# Substitutions in a nanobody against a TfoX/Sxy family protein

A phenylalanine juts from a short helix on our target, a TfoX/Sxy family protein from Betaproteobacteria. Around it lie nonpolar side chains, several acidic residues and the edge of a sheet, which together form the site for a designed nanobody.

Target sequence: MTFVHGLRVRGMFSGYGIFQEDCMFALIIADQLYFKADATTRIAFEAKGLHPFTYAARGKLVEVQYFEAPPEVFDEIDAMRLWVNKALLAAIGARKPKKASLDLTPH

Starting nanobody: QVQLVESGGGLVQAGGSLRLSCAASGAFFELINMTWFRQAPGKEREFVAAVKGVGGSTTYLPSVKGRFTISRDNAKNTVYLQMSSLKPEDTAVYYCGGGFVGAARYGGRVAYWGQGTQVTVSS

In silico complex, binder last:
């Protein structure tokens, strides 16, 4: 993937989901960016000391498979591209894209 | 990198209107919070208006609230500042700035700047 185009943003509980063609690959919660990870890419986040988004529900801490964006993505567009691509691959591998009335991304 | 180019400045009489544009090139515009700043001669740069990339919420300098409107068109990678009821004290160089959502946590707020466009309001 040489260029990510047609990103969509949707409101979710206390944040926003970021989608490419109905496939959510990132979250924004409390103005922080998190990327979808899988069992393989999780290692790359953890190696950089990055943590998953965690919230309290029913007295328990729940981790989701979305990790803090590495700081370099905010200053280096090539880093943003790299980590967005990792997140997209993780999201595609984790689930099928849904065919929904909300699929308004350009092709 | 992201490049920002402002346009639409000029000379206008008090009470008049101008629309500034800031065209962005590069990727991920939808994730970039866009801000207008201004700097008058002999003064520090001051915040004018901002629009978040995600959620689209807007914030204004109190002295321009109700007179200026910030908006964004993600399809055109462009942010606008509609200025009306202009006053001589609005005279300044107006700058467009951008920063990715999440950047403020790491000390980076505005990573990309335009070169500015002059707005002059005559009495």
């Amino acid at each position: 993937m040489t260029f990510v185009h047609g990103l969509r943003v949707r409101g979710m509980f206390s944040g926003y989901g970021i989608f490419q063609e109905d496939c959510m690959f990132a979250l924004i919660i409390a103005d922080q960016l998190y990327f979808k990870a899988d069992a393989t890419t999780r290692i790359a986040f953890e190696a950089k000391g990055l943590h998953p988004f965690t919230y309290a529900a029913r007295g328990k801490l729940v981790e989701v498979q979305y990790f803090e964006a590495p700081p370099e993505v905010f200053d280096e567009i090539d880093a943003m591209r790299l980590w967005v691509n990792k997140a997209l691959l993780a999201a595609i591998g984790a689930r099928k894209p849904k065919k929904a009335s909300l699929d308004l991304t350009p092709h | 990198q992201v490049q920002l180019v402002e346009s639409g400045g000029g000379l206008v009489q008090a009470g008049g209107s101008l629309r500034l544009s800031c065209a962005a090139s590069g990727a991920f515009f939808e994730l970039i919070n866009m801000t207008w700043f201004r700097q008058a001669p002999g003064k520090e740069r001051e915040f004018v208006a901002a629009v978040k990339g995600v959620g689209g919420s807007t914030t204004y300098l109190p002295s321009v609230k109700g007179r200026f409107t910030i908006s964004r068109d993600n399809a055109k990678n462009t942010v606008y500042l509609q200025m009306s009821s202009l006053k001589p004290e609005d005279t300044a160089v107006y700058y467009c700035g951008g920063g990715f959502v999440g950047a403020a946590r790491y000390g980076g707020r505005v990573a990309y700047w335009g070169q500015g466009t002059q707005v002059t309001v005559s009495s």

All structures and outcomes here are computed predictions, untested by experiment. Residues are numbered sequentially along each chain, without an antibody numbering scheme.

At the start, the binder's CDR3 loop surrounds that phenylalanine, target Phe74, with Phe100, Ala103 and Tyr106. In CDR1, Phe28 lies against target Val4, Ile77, Met80, Arg81 and Val84, while Val54 in CDR2 rests on the sheet. Each new design is made from, and compared with, the best so far: the working design. All substitutions are in the binder.

## Aspartate in place of Ala27, lysine in place of Arg105

Q: What do these CDR1 and CDR3 substitutions do together?

A: They bring a predicted gain, and this becomes the working design. Ala27 only grazes target Ile77 and Arg81, whereas aspartate forms a salt bridge with Arg81. Lys105 keeps arginine's salt bridge to target Glu68 and its contact with Gln32, minus the hydrogen bond. Binder Phe100 loses touch with target Ile77. The new charge pair is a plausible cause, but neither substitution is tested alone.

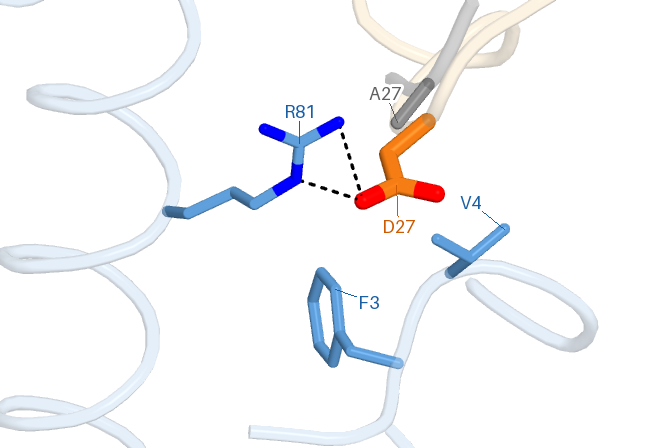
Aspartate (orange) in place of Ala27 (gray), with target Phe3, Val4 and Arg81 (blue). In every panel, a dashed line is a polar contact in that particular model; the text counts only contacts that most of the models share.

## Tryptophan in place of Tyr106

Q: How does a larger ring fare in CDR3?

A: It is predicted to be neutral, so tyrosine stays. Tryptophan still covers target Pro71 and Phe74 and also reaches Leu50, while nearby binder residues add hydrogen bonds to target Asp31 and Gln32. The extra contacts bring no clear advantage.

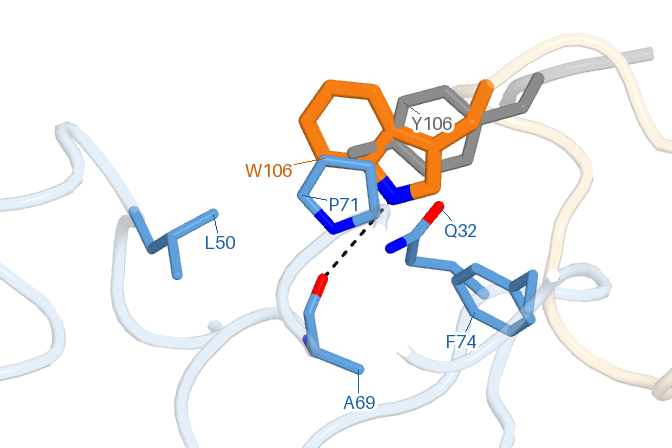
Tryptophan in place of Tyr106, with target Leu50, Pro71 and Phe74.

## Tyrosine in place of Gly102

Q: What happens when this CDR3 glycine acquires a ring?

A: The predicted loss is large. In the working design, Gly102 makes a main-chain hydrogen bond with target Leu33. Tyrosine trades this for contact with target Ile28, and binder Ala104 and Lys105 stop resting against target Asp31 and Gln32. A side chain here probably disturbs the loop's close fit.

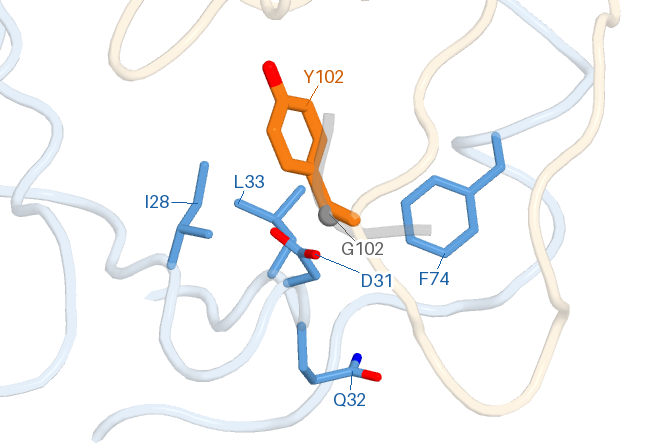
Tyrosine in place of Gly102, with target Ile28, Asp31, Gln32 and Leu33.

## Valine in place of Phe100

Q: What does a smaller nonpolar residue do at this CDR3 position?

A: Predicted binding is weaker. Valine meets the same target residues, Phe74 and Met80, so no missing partner explains the result. It may simply cover them less fully than a broad ring does.

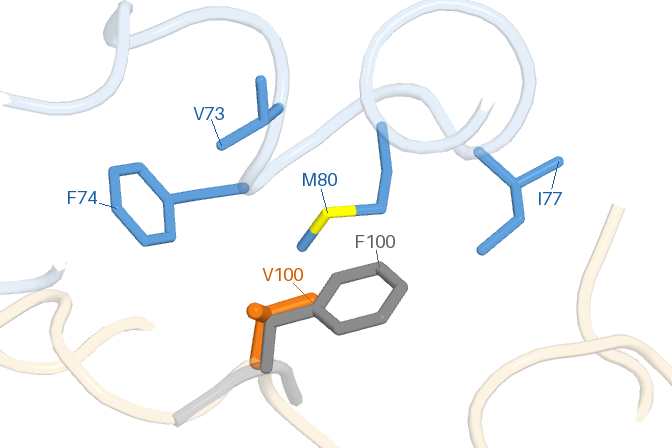
Valine in place of Phe100, with target Phe74, Ile77 and Met80.

## Threonine in place of Arg109

Q: Does this positive charge in CDR3 matter?

A: Predicted binding is about the same, and arginine stays. Its salt bridge to target Asp75 disappears, threonine finds no lasting partner, and the loop's main-chain bonds rearrange. Salt bridges compete with water, which may explain why this one is dispensable.

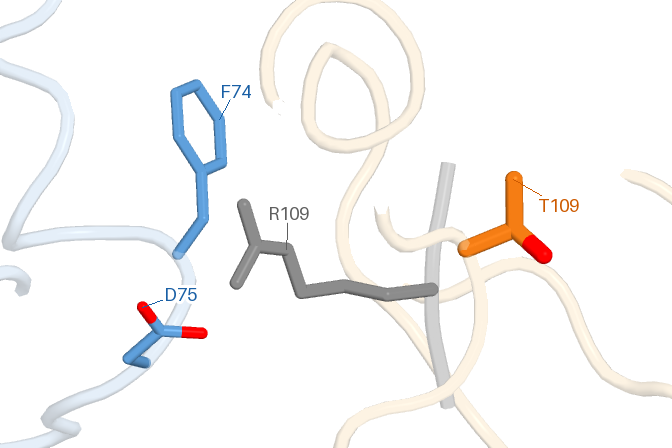
Threonine in place of Arg109, with target Phe74 and Asp75.

## Glycine in place of Ala103

Q: What follows from removing a methyl group in CDR3?

A: The substitution is predicted to be neutral and is not kept. Alanine sits against target Phe74, which glycine hardly reaches. Main-chain bonds from binder Gly102 and Ala104 to target Leu33 and Asp31 also go, suggesting that this exact bonding pattern is not essential.

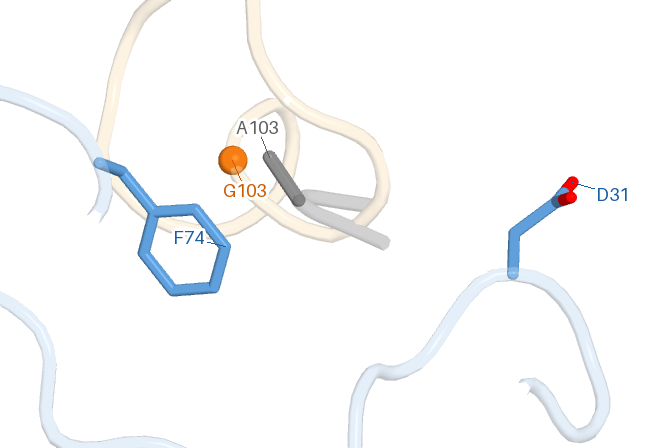
Glycine in place of Ala103, with target Asp31 and Phe74.

## Phenylalanine in place of Tyr106, arginine in place of Tyr112

Q: What if both these CDR3 tyrosines change?

A: The design is predicted to bind worse. Tyr106 lies against target Pro71 and Phe74, and Tyr112 skims Asp75, Glu76 and Ile77, but neither replacement holds a consistent contact. Main-chain bonds to target Asp31 and Leu33 vanish too. The loop may sit differently, though neither substitution can be singled out.

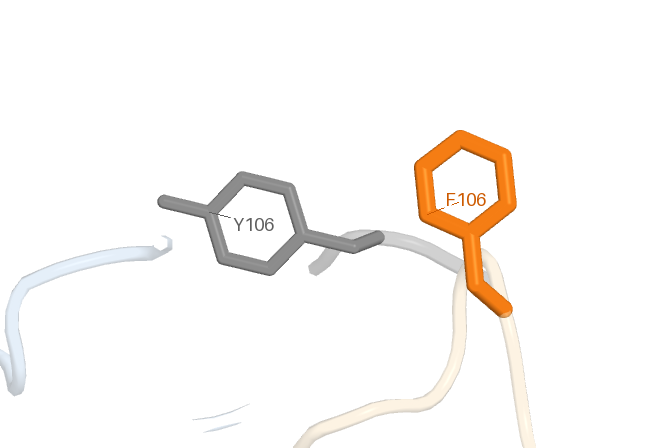
Phenylalanine in place of Tyr106, with the old binder overlaid on the new pose and no target residue near enough to draw.

## Tryptophan in place of Asp27

Q: How does a bulky aromatic compare with the CDR1 aspartate?

A: It is predicted to be deleterious. The salt bridge to target Arg81 goes, and tryptophan settles on nothing in return. Neighboring binder Phe28 also loses contact with target Ile77 and Arg81, so the cost may extend beyond the charge pair.

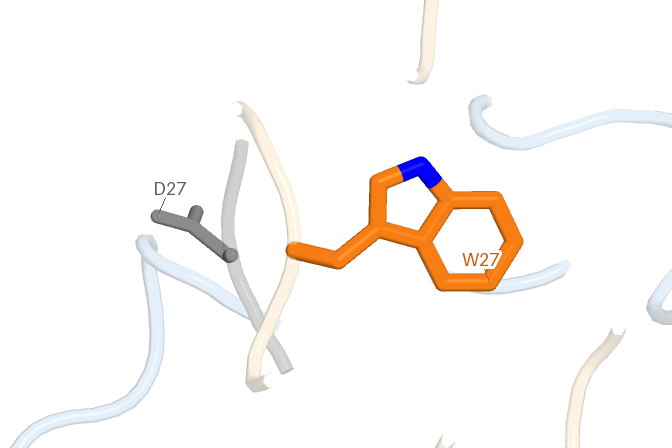
Tryptophan in place of Asp27, with the old binder overlaid on the new pose and no target residue within drawing range.

## Isoleucine in place of Val54

Q: Does an extra carbon in CDR2 make a difference?

A: Predicted binding hardly changes, so valine remains. Both side chains touch target Val9 and Tyr16, although isoleucine gives up Ile28. This part of the sheet seems to accept either branched, nonpolar shape.

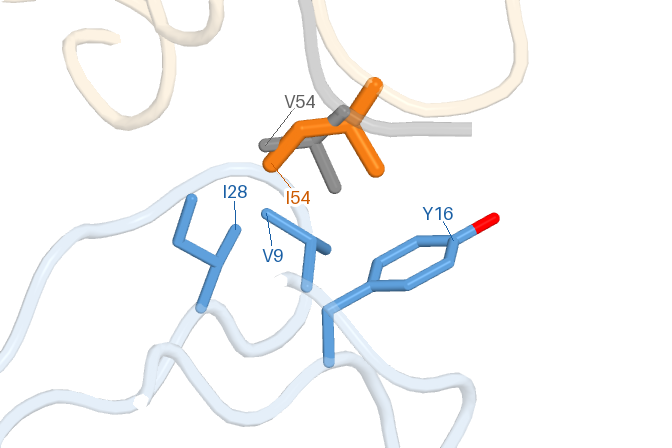
Isoleucine in place of Val54, with target Val9, Tyr16 and Ile28.

## Isoleucine in place of Asp27

Q: How does a branched hydrocarbon fare at position 27?

A: The result is a predicted loss. Isoleucine merely brushes target Ile77 and cannot pair with the charge of Arg81. New hydrogen bonds, from binder Gly26 to target Arg81 and from binder Tyr112 to target Ile77, apparently do not make up for the salt bridge.

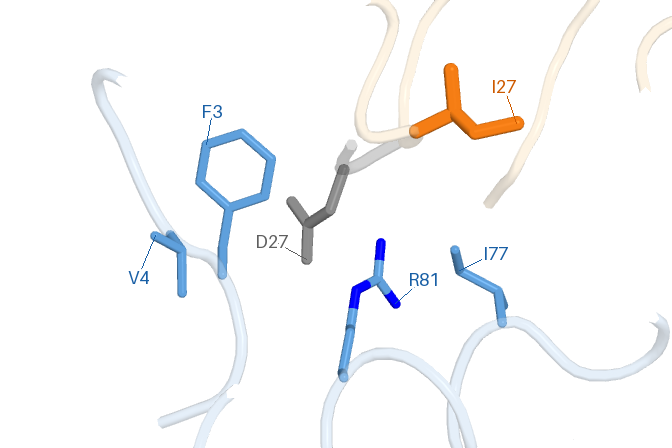
Isoleucine in place of Asp27, with target Ile77 and Arg81.

## Valine in place of Asp27

Q: What about valine, which is closer to aspartate in size?

A: Predicted binding is much weaker. Glancing contacts with target Met1 and Ile77 replace the salt bridge, and binder Leu31 leaves target Leu7. Tryptophan, isoleucine and valine all lack the negative charge, a likely shared cause, but the contacts do not explain why valine costs most.

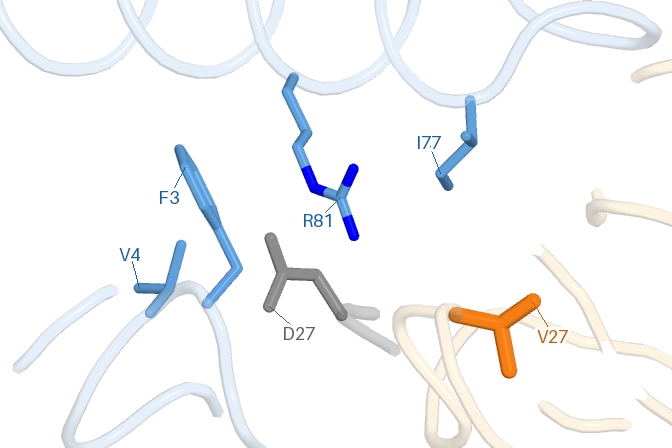
Valine in place of Asp27, with target Ile77 and Arg81.

## Threonine in place of Phe28

Q: What happens when a small polar residue replaces this CDR1 ring?

A: There is a large predicted loss. Phe28 nestles among target Phe3, Ile77, Met80, Arg81 and Val84, a mostly nonpolar patch. The threonine design cannot be placed reliably on the target, so its contacts are unknown, but it has probably lost an anchor.

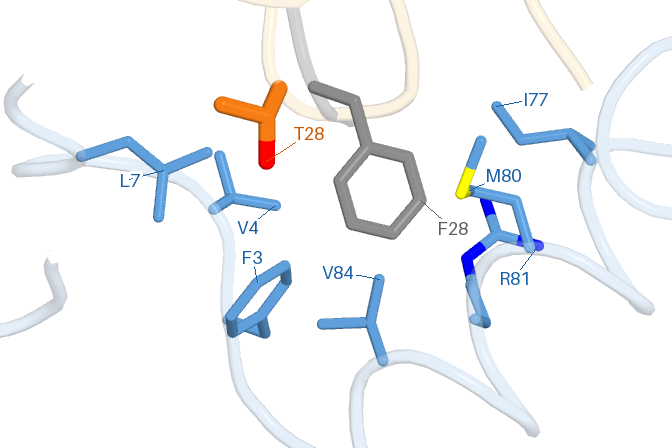
Threonine in place of Phe28, overlaid on the earlier pose, with target Phe3, Ile77, Met80, Arg81 and Val84.

## Aspartate in place of Gly102

Q: What does a short acidic side chain do here in CDR3?

A: This design is predicted to bind far worse, and it yields no trustworthy arrangement of the complex. Glycine bonds to the main chain of target Leu33, close to Asp31. Aspartate could crowd that spot, with repulsion between like charges perhaps adding to the cost.

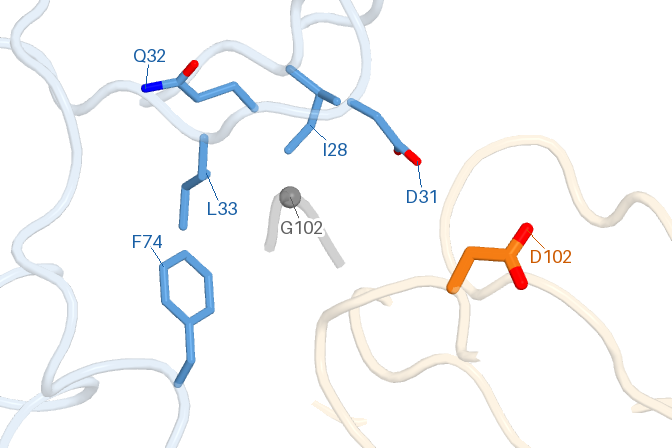
Aspartate in place of Gly102, overlaid on the earlier pose, with target Asp31, Gln32 and Leu33.

## Valine in place of Glu30

Q: What if this CDR1 acid becomes nonpolar?

A: The predicted effect is neutral, and glutamate stays. Valine makes firmer contact with target Leu7, which glutamate only skims. That contact appears to contribute little.

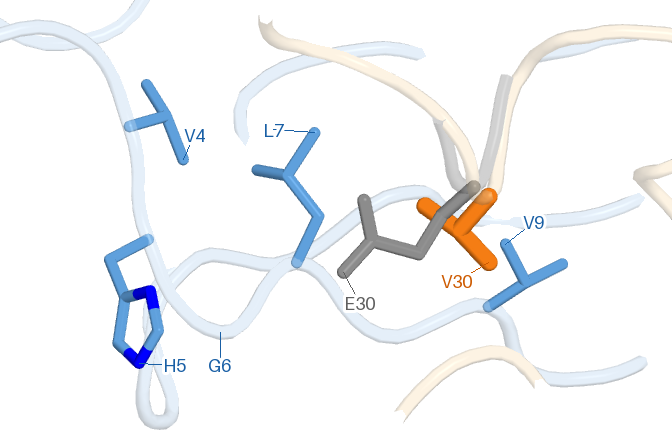
Valine in place of Glu30, with target Val4, Leu7 and Val9.

## Alanine in place of Phe28

Q: How does a methyl group compare with the ring?

A: It is predicted to be strongly deleterious. As with threonine, no dependable bound structure emerges. Alanine is nonpolar but far too short to span the patch from target Phe3 to Val84, which suggests that size matters here.

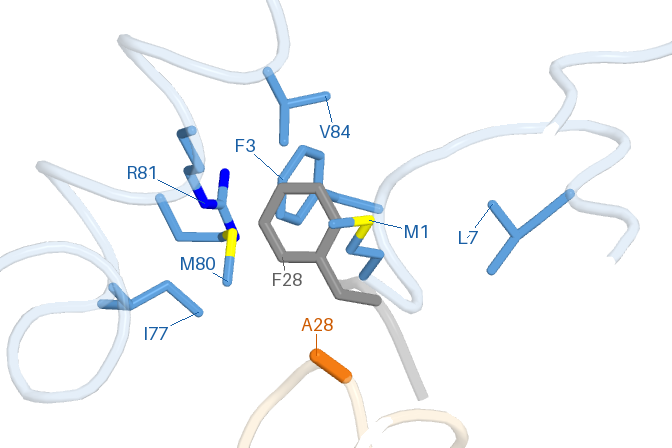
Alanine in place of Phe28, with target Phe3, Ile77, Met80 and Val84.

## Arginine in place of Gly102

Q: What does a long, positive side chain do at position 102?

A: Predicted binding weakens, though less than with tyrosine or aspartate. Arginine reaches target Phe74 and forms a salt bridge with Asp75, but the loop loses its main-chain bonds to target Leu33 and Asp31 and its packing against Asp31 and Gln32. The new contacts may partly offset a poorer fit.

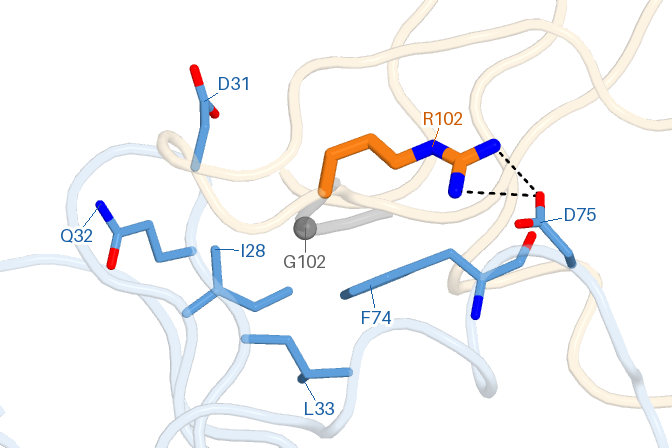
Arginine in place of Gly102, with target Asp31, Leu33, Phe74 and Asp75.

## Alanine in place of Asp27, arginine in place of Tyr106

Q: What comes of removing a charge in CDR1 and adding one in CDR3?

A: The pair gives a predicted loss. Ala27 touches target Phe3 but forfeits the salt bridge to Arg81. Arg106 keeps contact with target Phe74 and pairs with Asp75, while giving up Pro71. Binder Lys105 also comes away from target Gln32. Either substitution, or both, could be responsible.

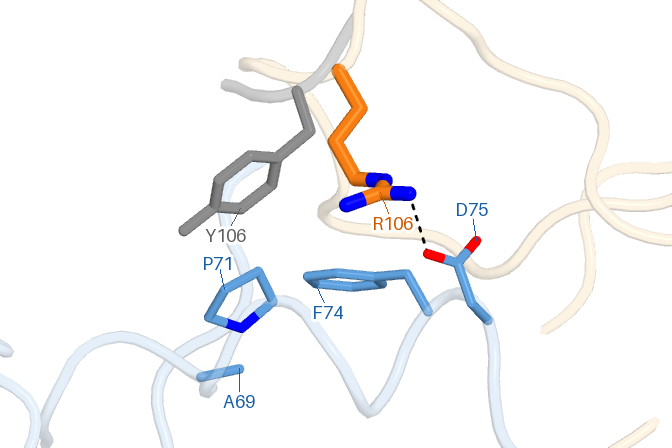
Arginine in place of Tyr106, with target Pro71, Phe74 and Asp75.

## Leucine in place of Phe28, isoleucine in place of Phe100

Q: How do aliphatic side chains compare with these two rings?

A: Predicted binding is far weaker. Leu28 retains target Phe3 and Met80 but misses Ile77, Arg81 and Val84, while Ile100 still meets target Phe74 and Met80. Nonpolar character alone seems insufficient, although the cost cannot be divided between the substitutions.

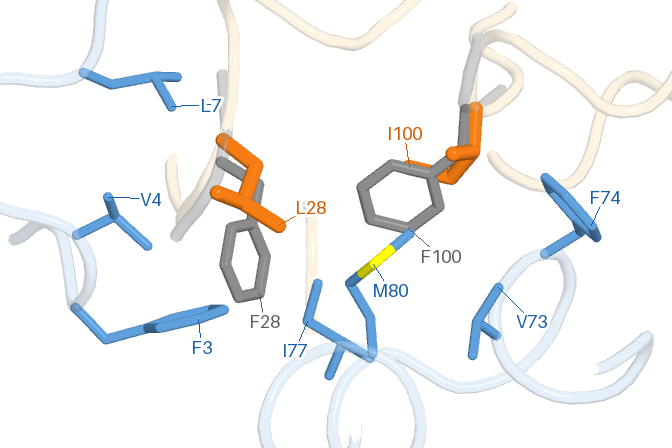
Leucine in place of Phe28 and isoleucine in place of Phe100, with target Phe3, Phe74, Ile77 and Met80.

## Isoleucine in place of Gly55

Q: What happens when this CDR2 glycine acquires a branched side chain?

A: The substitution is predicted to be beneficial and joins the working design. Glycine scarcely reaches target Tyr16, whereas isoleucine rests against it, plausibly shielding more nonpolar surface from water. Binder Ala103 also gains a main-chain hydrogen bond with target Asp31.

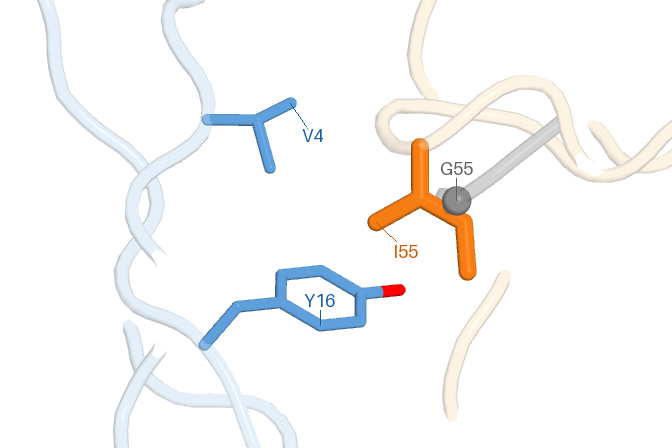
Isoleucine in place of Gly55, with target Val4 and Tyr16.

## The resulting design

The best design overall: QVQLVESGGGLVQAGGSLRLSCAASGDFFELINMTWFRQAPGKEREFVAAVKGVIGSTTYLPSVKGRFTISRDNAKNTVYLQMSSLKPEDTAVYYCGGGFVGAAKYGGRVAYWGQGTQVTVSS

It carries aspartate in place of Ala27, isoleucine in place of Gly55 and lysine in place of Arg105. It is predicted to bind far better than the starting nanobody, with moderate confidence in the modelled interface.

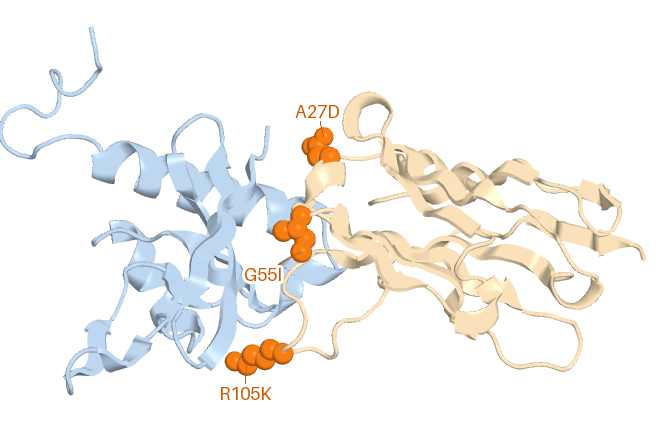
The final complex, with the target in pale blue, the binder in pale orange and the side chains that differ from the start as orange spheres.

## What this target wants from a binder

The predictions favor aromatic rings against the target's helices: binder Phe28 on the patch around target Met80 and Val84, and binder Phe100 against target Phe74 and Met80. Every design that shrinks either ring has weaker predicted binding. At binder position 106, tyrosine and tryptophan both suit target Pro71 and Phe74; phenylalanine and arginine appear only in paired substitutions, both predicted losses.

They also favor aspartate at binder position 27, opposite target Arg81, and branched nonpolar residues at 54 and 55, against target Tyr16. Lysine or arginine at 105 pairs with target Glu68. Position 102 does best as glycine, probably because that lets CDR3 lie close to the target's main chain, while the substitutions tried at 30, 103 and 109 make little predicted difference.

The changes to avoid, by these predictions, are smaller side chains at binder positions 28 and 100, nonpolar replacements for Asp27, and a side chain at 102, even one that brings new contacts of its own.